Nanobody design against a Peribacillus DUF6573 protein

The target is a DUF6573 family protein from Peribacillus, or possibly one domain of it.

Target sequence: MEGFNYISVYTRAEAIEDGVLIDVSKTEAGFKYPVAVTSGVWAEVVVPDEKAKKCGESERGRLWDLISMMRISAKQSKGAEIKFKVIATVEGKEKLHDLRAVVGPGDRGEPVVLLCYLMKINILQFYVYNGIENQNIS

Its site mixes acidic and greasy surface. The target's helices supply Glu17, Asp18, Ser39, Gly40, Glu44, Gln125 and Phe126, its strands Leu21, Ile22 and Thr38, and its loops Tyr10, Val20 and Lys120.

The binder is a 117-residue nanobody with three variable loops, CDR1 to CDR3.

Starting sequence: DVQLVESGGGVVQPGGSLRLSCVASGYIFRRLSMGWYRQAPGKEREKVAHINIFGEPYYADSAKGRFTISRDESKNTVYLQMNSLRPEDTAAYYCRAAHGDLILYYWGQGTLVTVSS

A model of the two together, with the target as the first chain:
């Protein structure tokens, strides 16, 4: 078989090892389940550009805000998935980010949270989560 | 879709050096986690190194001290500098891009490295 590009099942551990998911479970804001953020969300929402840094923004502060918004939104939810919005500046302009957080099975079946963009492809197909459908993210 | 084109493979004697290149297109390069894997005949594909979106490199034990991964954002390219090559480094080397928004990965077609006397 020639070399090929393929789209396949990709474990949480592999994604963290590759840096596609960023493990943020030890953030100061905290959450009851382990949390990982996609590298796309990390780059756009958590990492301040030079303009934002000059205004006093930091990765730590932005991450705290992000996880806090997720936690607040989760308290209002009755399901495994929440959707929420975050405003973060990019090149001096406010940008609205439509995000989702989903509780699903980790690699050992434990409940874990994935924080990603709302409108990016069916990311739920990456994880099998039917087994925790009664799990509340709150 | 992400497309990956590797180059830089060839035949080299033990102790020699090669630099592999992989050019990525079809997505914002700074959001790709890039890596190098290899597969020797009859063996499973194994990780050699990866470099995250912040430029932080990670190496398999077999690569530490001999190989260096780096990325050049201006050229959408990841490199693998391979020094002190040994016959057991003989393999097809594959570039892999892990997509930061889709949580999936893409492979290049590979480039052959042969280390022999």
């Amino acid at each position: 078989m020639e070399g090929f590009n393929y789209i396949s099942v990709y474990t949480r551990a592999e994604a963290i090892e590759d840096g596609v998911l960023i493990d943020v479970s030890k953030t100061e804001a905290g959450f009851k389940y382990p949390v990982a953020v996609t590298s796309g969300v990390w780059a756009e929402v958590v990492v301040p550009d030079e303009k934002a840094k000059k205004c006093g923004e930091s990765e730590r502060g932005r991450l705290w805000d992000l996880i806090s918004m997720m936690r607040i939104s989760a308290k209002q939810s009755k399901g495994a998935e929440i959707k929420f919005k975050v405003i973060a500046t990019v090149e001096g302009k406010e940008k609205l980010h439509d995000l989702r957080a989903v509780v699903g099975p980790g690699d050992r079946g434990e409940p874990v949270v994935l924080l990603c963009y709302l409108m990016k492809i069916n990311i739920l197909q990456f994880y099998v989560y039917n087994g925790i459908e009664n799990q509340n993210i709150s | 879709d992400v497309q990956l084109v590797e180059s830089g493979g060839g035949v080299v004697q033990p102790g020699g050096s090669l630099r592999l290149s992989c050019v990525a297109s079809g997505y914002i390069f700074r959001r790709l986690s890039m890596g190098w894997y290899r597969q020797a005949p009859g063996k499973e594909r194994e990780k050699v190194a990866h470099i995250n979106i912040f430029g932080e490199p990670y190496y398999a034990d077999s690569a530490k001290g001999r190989f260096t991964i780096s990325r050049d954002e201006s050229k959408n390219t990841v490199y693998l500098q391979m020094n002190s090559l040994r016959p057991e480094d003989t393999a097809a080397y594959y570039c892999r891009a892990a997509h930061g928004d889709l949580i999936l990965y893409y492979w290049g077609q590979g480039t052959l490295v042969t280390v022999s006397s």

Numbering runs sequentially along each chain, and residues are the binder's unless marked as the target's. All structures and binding effects here are computed predictions, not measurements. Each design is built on and compared with the reference, the best design so far, which at first is the starting sequence.

Q: The first design combines S33M, D101N and Y106P. Ser33 in CDR1 hydrogen-bonds to the backbone of target Asp18. In CDR3, Asp101 rests against target Lys120, and Tyr106 has no steady contact. Would you expect these changes to destabilise the complex?

A: Yes, it is predicted to be greatly destabilised, and no reliable binding arrangement emerges. Methionine cannot make serine's hydroxyl bond, and proline may distort the base of CDR3, but the effects cannot be separated.

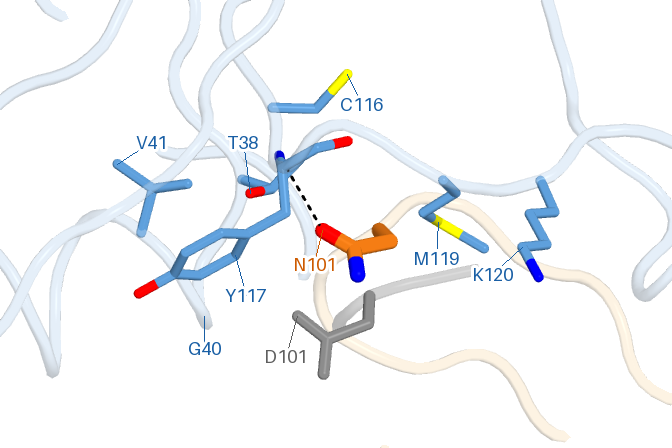
D101N near target Thr38, Gly40 and Lys120, with the old side chain gray, the new one orange and target residues blue. Dashes in these pictures mark polar contacts in a single prediction; the text goes by what most predictions agree on, which may be fewer bonds.

Q: Ile103 in CDR3 nestles among target Tyr10, Val20, Thr38, Leu114 and Phe126. Does I103F leave predicted binding unchanged?

A: No, it goes down. Phenylalanine gives up target Tyr10 and Val20 for Leu21 and Ile121. Some contacts form elsewhere, but Lys47 loses its salt bridge to target Glu17. The rigid ring probably fits this hydrophobic patch less comfortably than a branched chain.

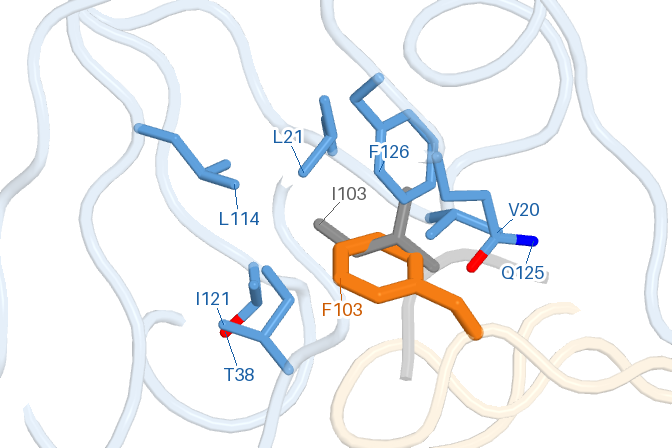
I103F among target Val20, Leu21, Thr38, Leu114 and Phe126.

Q: Arg96 in CDR3 forms a salt bridge with target Asp18. Does the R96Y variant still hold onto the target as well as before?

A: No, it is predicted to hold on far less well, and the binder has no convincing placement. Tyrosine lacks the positive charge that the aspartate probably needs in a partner.

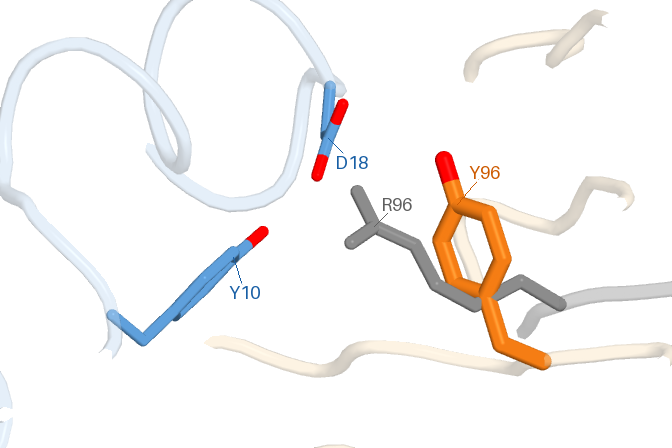
R96Y beside target Tyr10 and Asp18.

Q: Ile53 in CDR2 lies against target Ser39, His99 in CDR3 grazes target Val20, and Ile103 occupies the hydrophobic patch. Should the combination of I53V, H99E and I103L be avoided?

A: No, it boosts predicted binding and becomes the reference. Val53 has no steady contact, Glu99 still only grazes target Val20, and Leu103 trades target Tyr10 for Leu21. The gain comes despite lost salt bridges from Arg31 to target Glu44 and from Lys47 to target Asp18. Leucine may suit the patch better, but no single change can be credited.

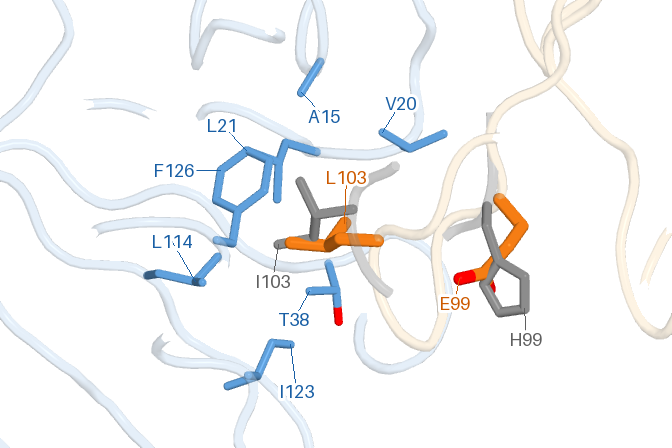
I103L and H99E with target Val20, Leu21, Thr38, Leu114 and Phe126.

Q: In the new reference, Ala98 in CDR3 meets target Asp18 and Val20, Asp101 brushes target Gly40, and Leu103 fills the patch. Would you expect A98S, D101Y and L103N together to destabilise the complex?

A: Yes, severely, in the prediction. The binder docks differently: Ser98 has no steady partner, Tyr101 reaches target Cys55, Glu57 and Asp65, and Asn103 meets target Asp65, Met69, Val86 and Ile87. A polar residue at 103 plausibly removes a hydrophobic anchor, though the other changes may contribute.

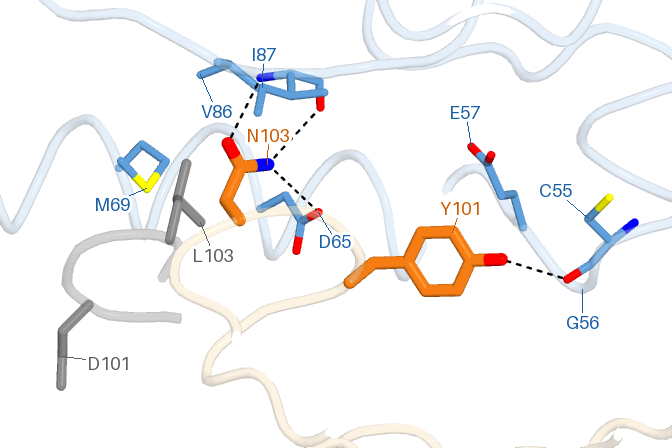
L103N and D101Y near target Glu57, Asp65, Met69 and Ile87, with the old binder laid onto the new pose.

Q: Arg30 in CDR1 leans on target Gly40 and forms a salt bridge with target Glu44. Does R30G leave predicted binding unchanged?

A: No, it falls sharply. Glycine makes no steady contact. Gly100 also loses its backbone hydrogen bond to target Gly40, and Leu103 leaves target Val20 and Leu21. The arginine's charge pairing may help keep CDR3 seated.

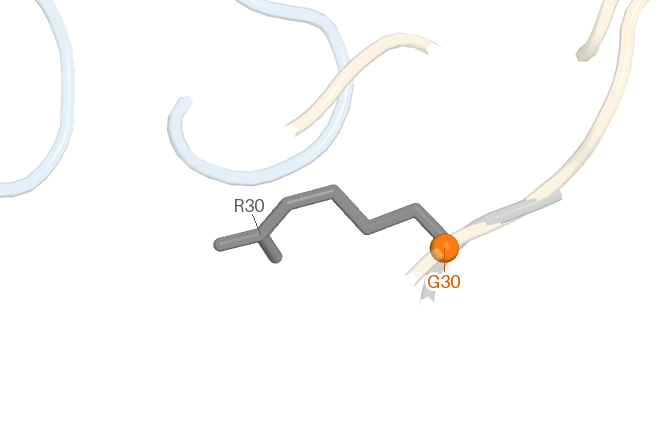
R30G, with the old binder laid onto the new pose and no target residue close enough to draw.

Q: Ser33 only lightly touches target Asp18 in this reference. Does the S33L variant hold on as well as before?

A: No, its predicted hold is much weaker, with no dependable docking. A bulky, greasy side chain probably crowds the charged aspartate, which would also fit the earlier methionine design.

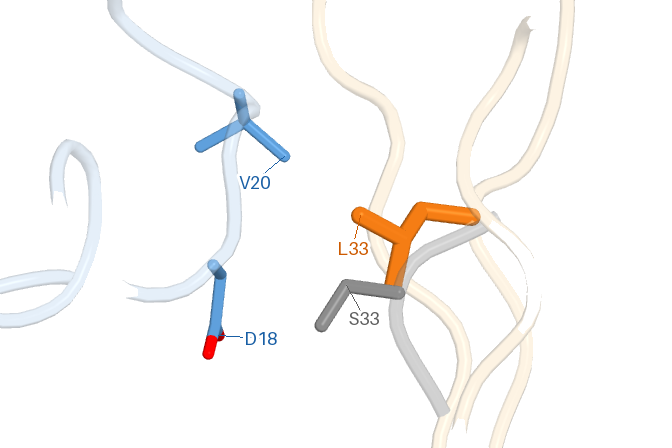
S33L near target Asp18 and Val20.

Q: Glu99 makes only glancing contact with target Val20. Should E99Q be avoided?

A: Yes, predicted binding drops steeply. Glutamine touches target Val20 just as lightly, so local contacts do not explain this. Elsewhere, Asp101 takes over from Gly100 in bonding to the backbone of target Gly40, and Leu103 swaps target Thr38 for Ile121. The charge may influence the loop's shape.

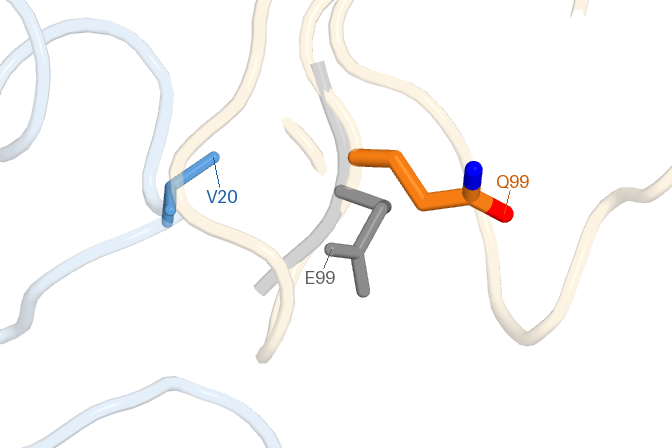
E99Q beside target Val20.

Q: Gly100 in CDR3 makes backbone-to-backbone hydrogen bonds with target Ser39 and Gly40. Would you expect G100L to destabilise the complex?

A: Yes, the predicted loss is large, and the binding position becomes uncertain. Leucine has the same backbone groups, but so close an approach probably needs glycine's small size or flexibility.

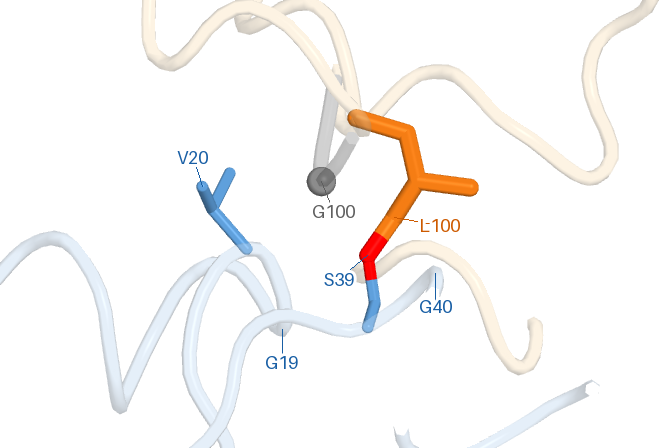
G100L near target Gly19, Val20, Ser39 and Gly40.

Q: Ser33 sits just within reach of target Asp18. Does S33D leave predicted binding unchanged?

A: No, it goes far down, and no trustworthy complex is found. Aspartate would face a like charge. With both greasy and acidic replacements faring badly, this position seems to want something small and neutral.

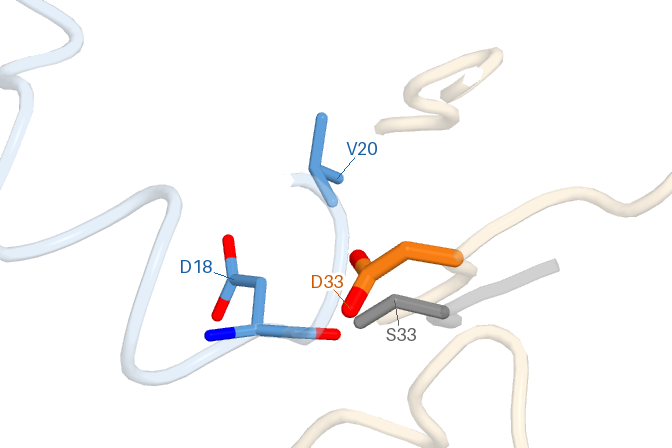
S33D near target Asp18 and Val20.

Q: Arg96 still pairs with target Asp18. Made on the current reference, does the R96Y variant hold on as well as before?

A: No, it is predicted to hold on far less well. Tyrosine lies against target Asp18 and hydrogen-bonds to it, but the binder shifts, and Leu103 loses target Val20 and Leu21. A neutral hydrogen bond seems a poor substitute for the salt bridge, even with new polar contacts elsewhere.

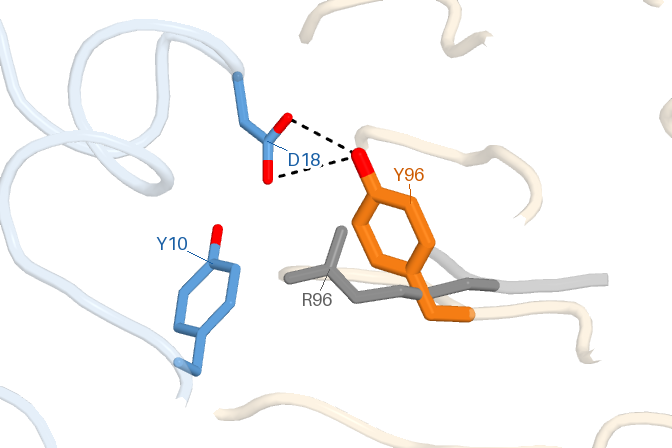
R96Y with target Tyr10 and Asp18.

Q: In CDR2, His50 skims target Glu17 and Asp18, and Phe54 has no steady contact. Leu103 sits in the patch. Should H50I, F54Y and L103Y together be avoided?

A: Yes, predicted binding drops heavily, leaving no credible arrangement. A ring at 103 echoes the phenylalanine result, but isoleucine beside acidic residues could also be responsible.

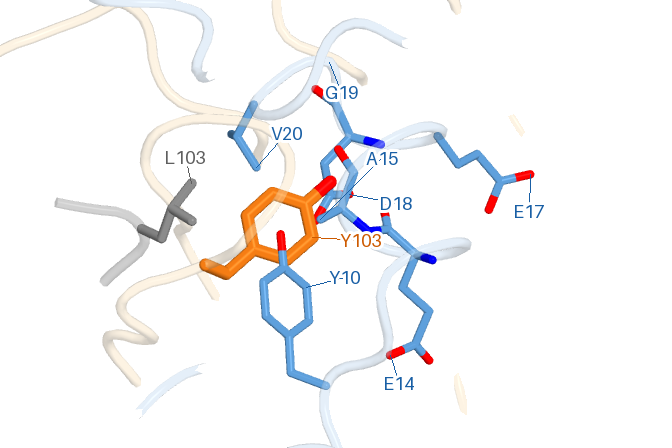
L103Y with target Tyr10, Glu17, Asp18 and Val20, the variant laid onto the earlier design's pose.

Q: Asn52 in CDR2 has no steady partner, Glu99 grazes target Val20, and Leu103 lies in the patch. Would you expect N52H, E99M and L103W to destabilise the complex?

A: Yes, it is likely much less stable, and the binder cannot be placed with confidence. Tryptophan may be too large for the patch, and removing the charge at 99 was already costly alone.

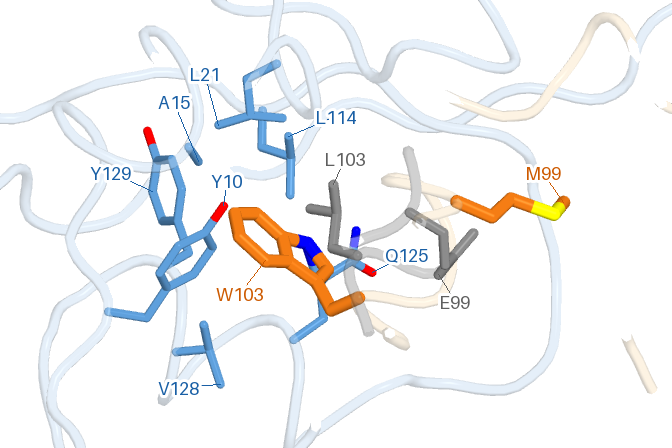
L103W and E99M near target Tyr10, Leu21, Leu114 and Gln125.

Q: In CDR3, Gly100 bonds to target Ser39 and Gly40, Asp101 brushes target Gly40, and Tyr105 rests on target Tyr10. Do G100I, D101L and Y105M leave predicted binding unchanged?

A: No, it falls a long way, with no well-defined complex. Given the leucine result at 100, losing the glycine could be enough, so this says little about the other changes.

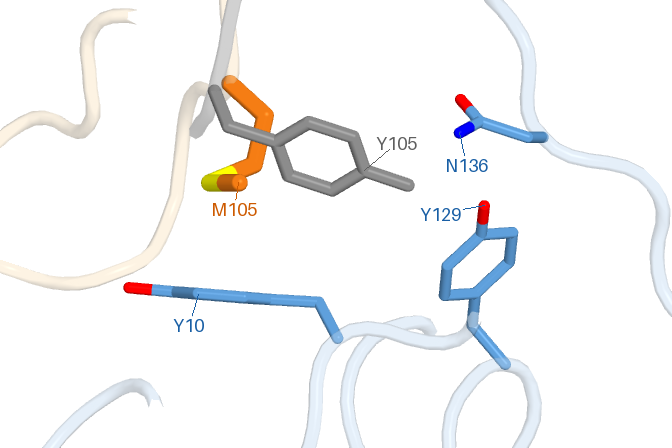
Y105M near target Tyr10, Tyr129 and Asn136, the variant laid onto the earlier design's pose.

Q: Asp101 has only its faint contact with target Gly40. Does the D101T variant hold on as well as before?

A: No, its predicted hold is far weaker. Threonine skims target Ser39, Gly40 and Ile121. Leu103 moves from target Val20 and Leu21 towards Ile121 and Gln125, and Gly100 loses its bond to target Gly40. The aspartate may matter mainly for positioning the loop.

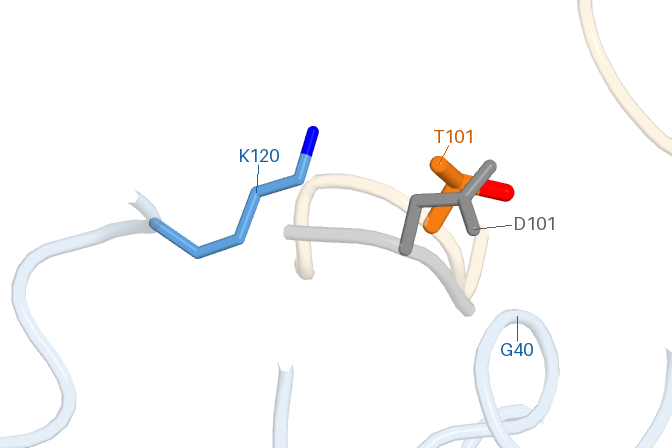
D101T near target Gly40 and Lys120.

Q: D101N, now made alone, puts an amide of similar size in place of the acid that brushes target Gly40. Should it be avoided?

A: Yes, predicted binding drops sharply. Asparagine lightly touches target Thr38, Gly40, Tyr117 and Lys120. Gly100 again loses target Gly40, and Leu103 loses target Thr38. Because the shape is nearly preserved, the negative charge probably matters, perhaps through attraction to target Lys120.

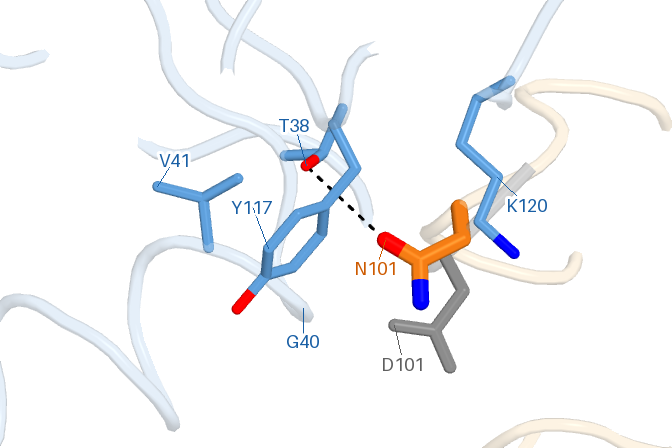
D101N near target Thr38, Gly40, Tyr117 and Lys120.

Q: Tyr105 lies against target Tyr10. Would you expect Y105E to destabilise the complex?

A: No, the complex is likely stabilised, and this design becomes the reference. Glutamate keeps the contact with target Tyr10, to which Arg96 now hydrogen-bonds. Leu103 gives up target Leu114, while its backbone bonds to target Gln125. Removing the ring may let these neighbours settle into better positions.

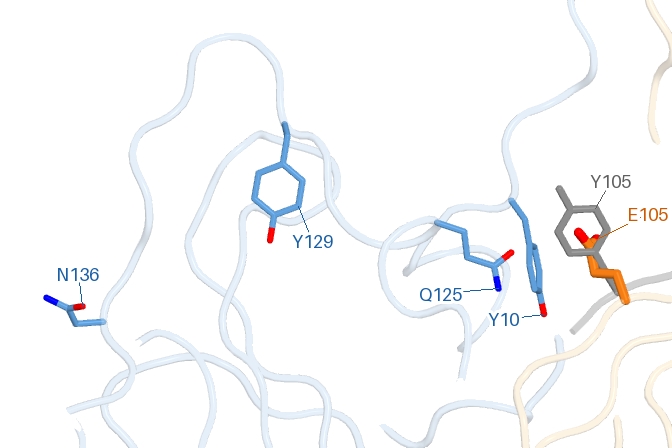
Y105E with target Tyr10, Gln125, Tyr129 and Asn136.

Q: Arg96 now rests on and hydrogen-bonds to target Tyr10, besides pairing with target Asp18. Does R96D leave predicted binding unchanged?

A: No, it plunges, and no reliable docking remains. The shorter, negative side chain probably turns attraction to target Asp18 into repulsion.

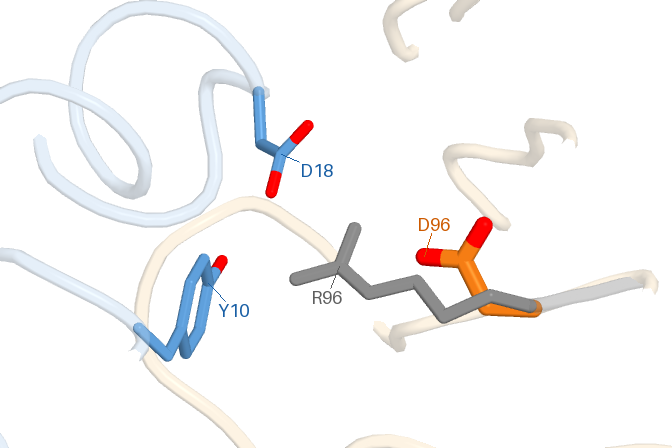
R96D near target Tyr10 and Asp18, the variant laid onto the earlier design's pose.

The best design carries I53V, H99E, I103L and Y105E. It is predicted to bind far better than the start, with moderate confidence in its modelled interface.

Final sequence: DVQLVESGGGVVQPGGSLRLSCVASGYIFRRLSMGWYRQAPGKEREKVAHINVFGEPYYADSAKGRFTISRDESKNTVYLQMNSLRPEDTAAYYCRAAEGDLLLEYWGQGTLVTVSS

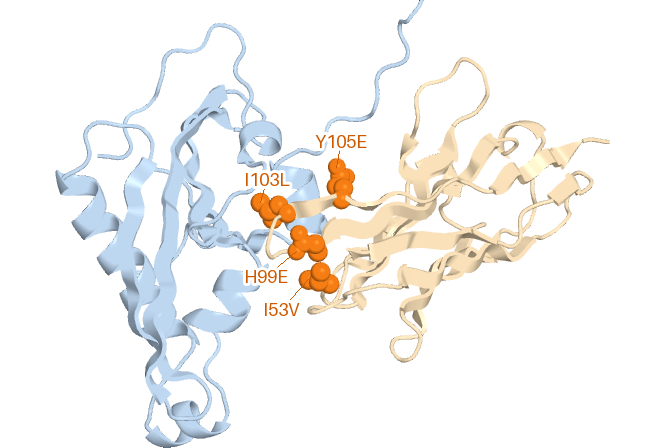
The final complex, with the target pale blue, the binder pale orange and side chains that differ from the start as orange spheres.

The predictions favor positive partners for this target's acids: Arg96 for Asp18 and Arg30 for Glu44. They favor a small, neutral Ser33 beside target Asp18, and Gly100 against the backbone of target Ser39 and Gly40. Position 103 does best with a branched hydrophobic side chain such as leucine, meeting target Val20, Leu21, Thr38 and Phe126. Acids are favored at 99 and 101 despite little direct contact, and glutamate over tyrosine at 105. Lys47 and CDR2 also line the surface around target Glu17 to Ile22, though none of these positions is tested alone.

The predictions argue against removing either arginine, adding bulk or negative charge at 33, giving 100 a bulky side chain, neutralising 99 or 101, and placing a ring at 103.